Engineer: The target is prefoldin subunit 6 from an unclassified Amoebophrya: MVASSGNARGGGPVSQPSPEVTALATEFRELQKQLQTNYDSRMKLLTQQEENQTVAKEFAILEQDGVVYKLIGPVLVRQNLEDAKGNVDKRLNYIKEELDRADKVIVELEKDLEGKKVKLTDLMSAGGAAAPATQPAK

The starting binder is a nanobody, numbered sequentially along its chain: QVQLQESGGGLVQAGGSLRLSCAVSGITDDFYTVYWYRQAPGKQRELVAIILDEDFSPYADSAKGRFTISRDNTKNTVYLQMDNLKPEDTAVYYCNAEYERRQYWGQGTQVTVSS

Analyst: Every structure and binding outcome here is computed from a model rather than measured.

Engineer: Is D53→S/E54→D/D55→G/R101→Y bad news for binding?

Analyst: No, predicted binding rises, and this mutant becomes the reference. In the binder's CDR2, D54 packs against target F28 and forms a salt bridge with K117, where E54 had no steady contact. In CDR3, Y101 lies against target T26 and hydrogen-bonds to E30, both of which R101 only grazed. The pose shifts, bringing binder I50, L52 and P58 onto target L120. These gains apparently outweigh lost hydrogen bonds to target R29 and Q32, though no single mutation can take the credit.

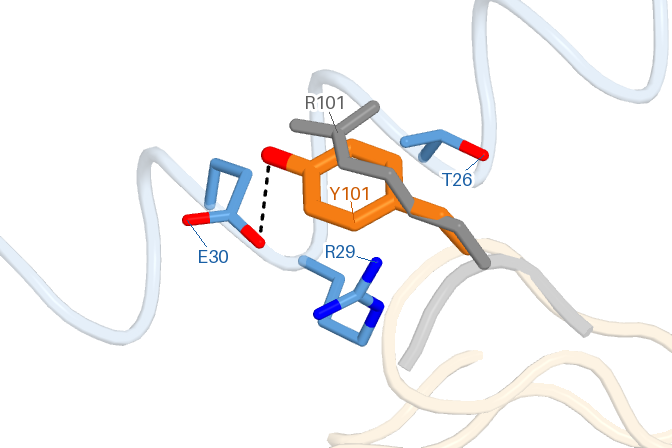
R101→Y near target T26, R29 and E30, with the old side chain gray, the new one orange and target residues blue. Throughout, dashed lines are the polar contacts of just the one model drawn; the text follows the consensus of the predictions, so the two can differ.

Engineer: Suppose we introduce S53→Y/E98→D. What happens?

Analyst: Predicted binding decreases. Binder Y53 adds packing on target F28 and a hydrogen bond to Q32. In CDR3, however, the shorter D98 trades E98's salt bridge with target R29 for a hydrogen bond to T26. That trade may be the cost, along with lost packing on target A25 and Q36.

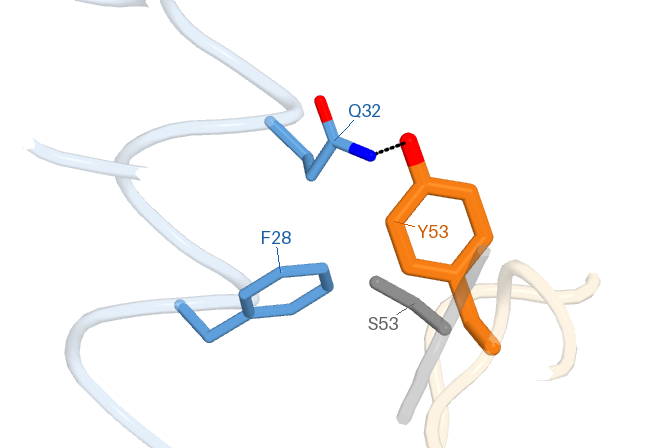
S53→Y beside target F28 and Q32.

Engineer: Up, down or flat for P58→Y/Y59→F?

Analyst: Far down in the prediction, with no reliable pose. In the reference, binder P58 in CDR2 rests against target L120 and M124, while Y59 only brushes M124. Tyrosine may be too bulky at 58, but without a pose that is a guess.

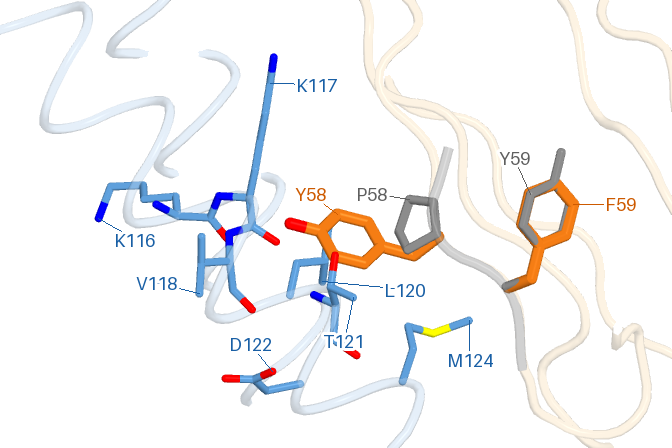
P58→Y/Y59→F laid onto the reference pose, near target L120, T121 and M124.

Engineer: Does F31→L/S53→D gain or lose affinity?

Analyst: It loses predicted affinity. Binder F31, in CDR1, spreads across target R29, Q32, K33 and Q36. In the shifted pose, leucine only skims R29 and K33, and D53 makes little contact. A broad ring probably covers these long side chains better.

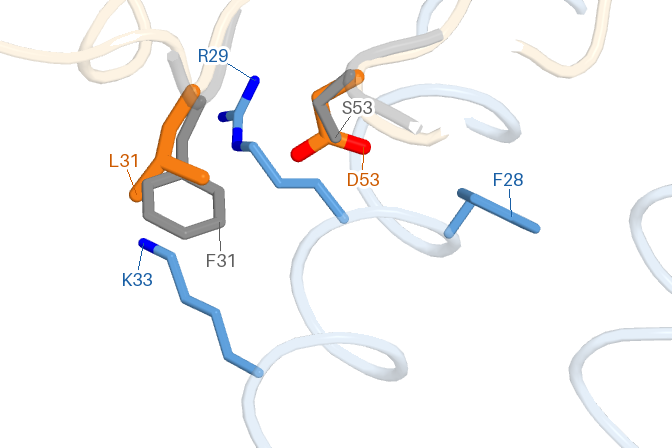
F31→L/S53→D near target F28, R29 and K33, with the old binder laid onto the new pose.

Engineer: I need a binder at least as good as the reference. Does S53→D/D54→E/P58→V/Y101→R clear that bar?

Analyst: No, it is predicted to fall short. The pose shifts, and binder E54 loses D54's hold on target F28 and K117. R101 swaps tyrosine's packing and hydrogen bond for a salt bridge with target E30. D53 hydrogen-bonds to target Q32, and V58 adds T121 to its L120 and M124 contacts, but these seem not to compensate.

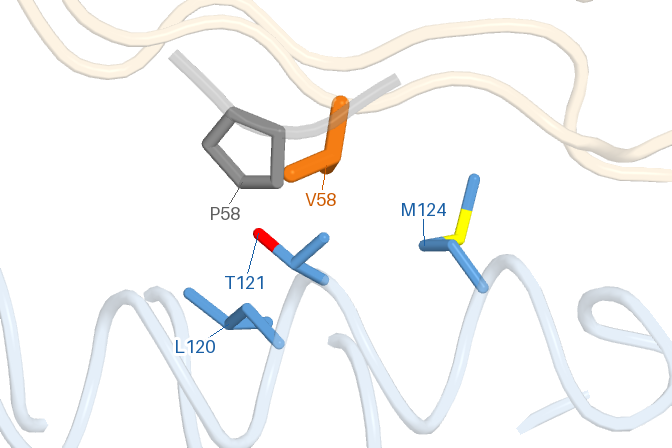
P58→V beside target L120, T121 and M124.

Engineer: True or false: F31→E/Y101→N would boost affinity.

Analyst: False; predicted affinity goes down. Binder E31 hardly reaches target R29 and K33, despite their opposite charge, and N101 gives up the packing on T26 and the hydrogen bond to E30. Both sites seem to value aromatic surface over these smaller polar groups.

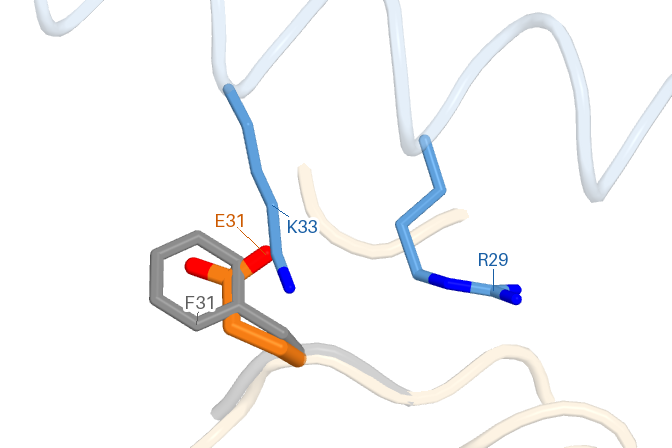
F31→E near target R29 and K33, with the old binder laid onto the new pose.

Engineer: Would F31→I/L52→V/F56→I/Y101→H hurt?

Analyst: Yes, predicted binding suffers badly, and no dependable pose emerges. Four contacting binder side chains shrink together, including L52, which sits against target A25, F28 and L120, and F56, which leans on K117. Too much packing is probably lost at once.

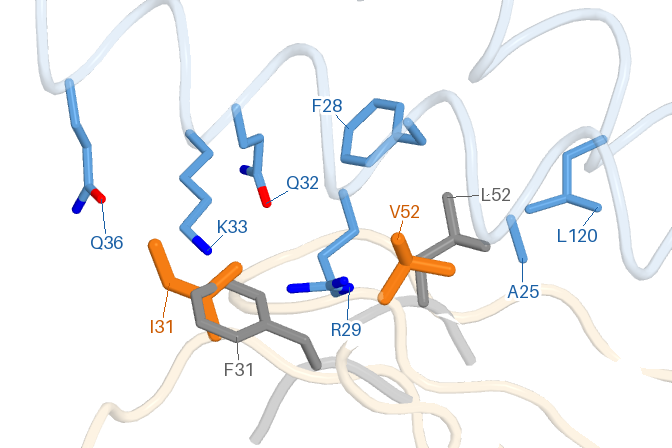
L52→V and F31→I with target A25, F28, R29, Q32, K33, Q36 and L120.

Engineer: What happens if we introduce D54→E/G55→D?

Analyst: Binding is expected to decrease. The salt bridge to target K117 passes to binder D55, while E54 makes no lasting contact. The pose shifts, and binder F56 moves onto target F28 and L120 as I50 and L52 leave L120. Keeping the charge pair appears insufficient when the packing around it rearranges.

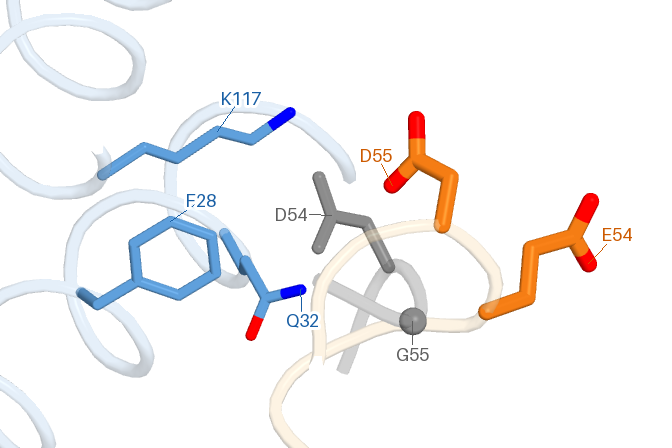
D54→E/G55→D near target F28, Q32 and K117.

Engineer: F31→N/L52→M/S53→Y/D54→H: up, down or flat?

Analyst: Sharply down, by prediction, and the model cannot place the binder with confidence. The mutant removes the binder's F31 ring, reshapes its L52 contact and takes away the acid paired with target K117. Any of these could contribute.

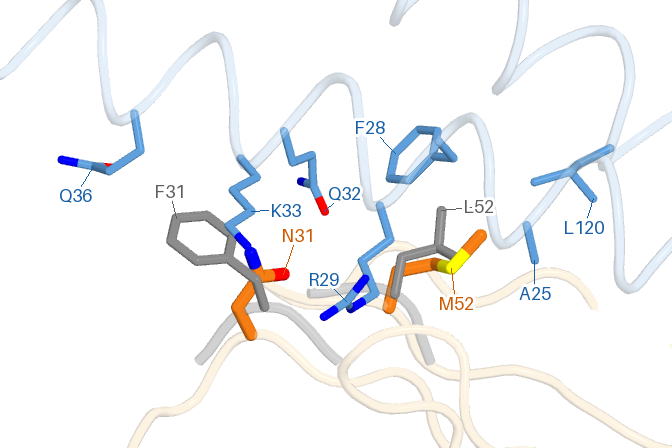
F31→N and L52→M with target A25, F28, R29, Q32, K33, Q36 and L120.

Engineer: Tell me whether S53→T/D54→E/G55→D/Y101→R gains or loses affinity.

Analyst: It loses affinity in the model. Binder T53 picks up target F28, but the pose shifts and neither E54 nor D55 holds a contact, so the K117 salt bridge disappears. R101 only grazes target E30. This largely undoes the first mutant's changes, and probably its benefits too.

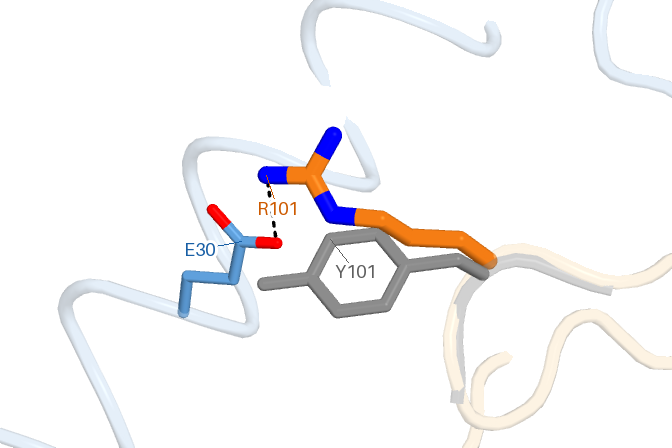
Y101→R near target E30, with the old binder laid onto the new pose.

Engineer: Does S57→P/P58→V at least match the reference?

Analyst: Yes, it is predicted to surpass it, and becomes the new reference. Binder position 57 has no steady contact before or after, and V58 covers target L120 and M124 as proline did. Nearby, binder S53 gains packing on target R29 and D54 on Q32, while I50 leaves L120. Moving the rigid proline may set CDR2 more favorably, but the contacts at 57 and 58 don't explain the gain.

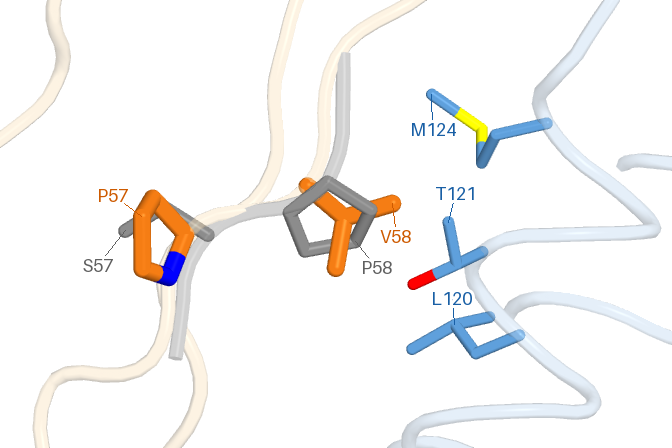
S57→P/P58→V near target L120, T121 and M124, with the old binder laid onto the new pose.

Engineer: True or false: F31→L/Y32→R/L52→E/D54→A would raise affinity.

Analyst: False; computed affinity drops steeply, leaving no credible pose. Binder E52 would put a charge against nonpolar target A25, F28 and L120, and A54 cannot pair with K117. The F31 ring goes too, and binder R32 could repel target R29. All are plausible causes, and none is isolated.

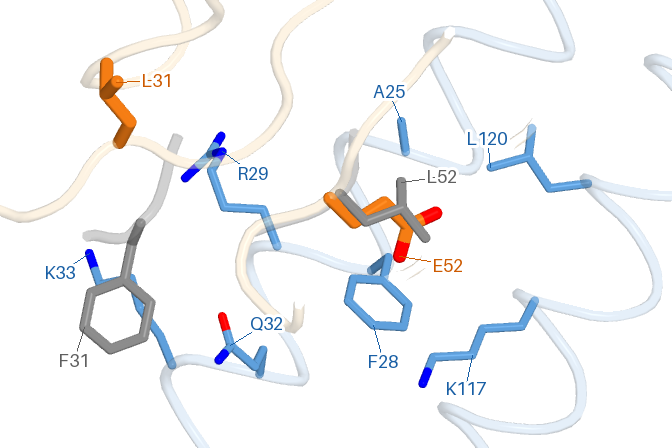
L52→E and F31→L laid onto the reference pose, with target A25, F28, R29, Q32, K33, K117 and L120.

Engineer: Is F31→I/V58→P bad news?

Analyst: Yes, predicted binding suffers heavily. Binder I31 keeps only target K33 from phenylalanine's patch. P58 still meets target L120 and M124, but the pose shifts, and binder L52, S53 and D54 lose target A25, R29 and Q32 respectively. The missing ring and the now adjacent prolines at 57 and 58 could both matter.

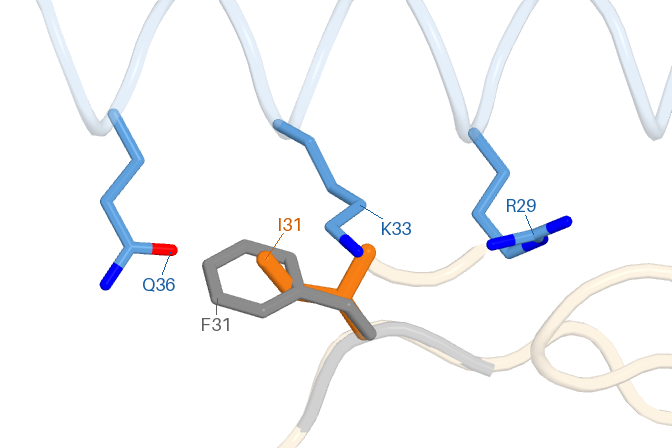
F31→I near target R29, K33 and Q36, with the old binder laid onto the new pose.

Engineer: Say we introduce D30→N/S53→T/D54→E/P57→A. What does binding do?

Analyst: It decreases in the prediction, and the contacts say little about why. Binder T53 keeps target R29, and E54 keeps F28, Q32 and the K117 salt bridge. Binder positions 30 and 57 still make no steady contact. The pose shifts and binder E98 slips off target T26, perhaps reflecting a change in loop shape.

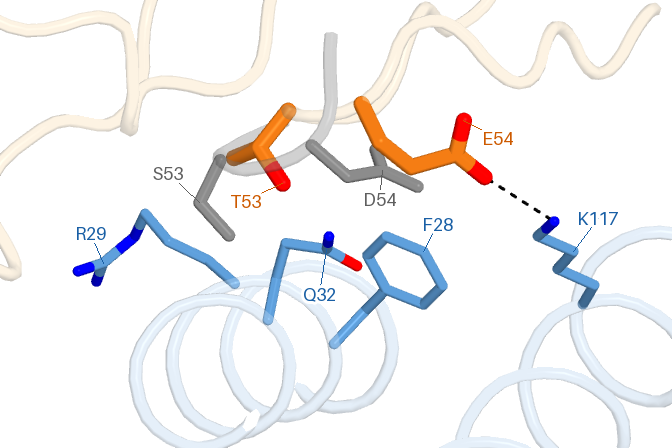
D54→E and S53→T with target F28, R29, Q32 and K117.

Engineer: Up, down or flat for V58→P/E98→Q/E100→G/Y101→G?

Analyst: Predicted binding is down. Binder Q98 hydrogen-bonds to target T26 and the backbone of T22, but loses the R29 salt bridge. G101 has no side chain to cover target T26 and E30, while contacts at binder 58 and 100 change little. The pose shifts and CDR2 again loses target A25, R29 and Q32. The new hydrogen bonds seem a poor exchange.

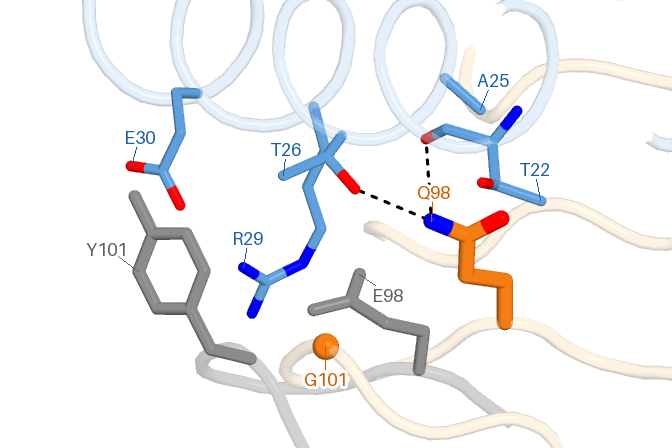
E98→Q and Y101→G with target T22, A25, T26, R29 and E30.

Engineer: Which design comes out best overall?

Analyst: The reference carrying D53→S/E54→D/D55→G/S57→P/P58→V/R101→Y. It is predicted to bind far better than the start, with a moderately confident interface.

Its sequence is: QVQLQESGGGLVQAGGSLRLSCAVSGITDDFYTVYWYRQAPGKQRELVAIILSDGFPVYADSAKGRFTISRDNTKNTVYLQMDNLKPEDTAVYYCNAEYEYRQYWGQGTQVTVSS

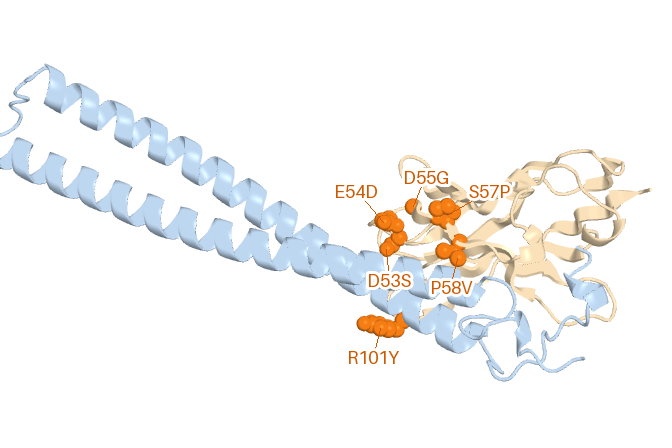
The whole final complex, target pale blue and binder pale orange, with side chains that differ from the start as orange spheres.

Engineer: What does this target want from a binder?

Analyst: The predictions favor nonpolar packing on its helices, flanked by aromatic rings and salt bridges. Binder L52 covers target A25, F28 and L120, while V58 covers L120 and M124, with L47 and I50 also on M124. Binder F31 spans target R29, Q32, K33 and Q36, and Y101 lies on T26 and E30. Binder D54 pairs with target K117, and E98 with R29. Small residues at binder 53 and 55 and proline at 57 complete the preferred CDR2.

The predictions disfavor replacing either ring, changing the length or charge of either acid, altering L52, or putting a bulky residue at 58. Because the mutations always came in groups, these preferences are inferences from combinations.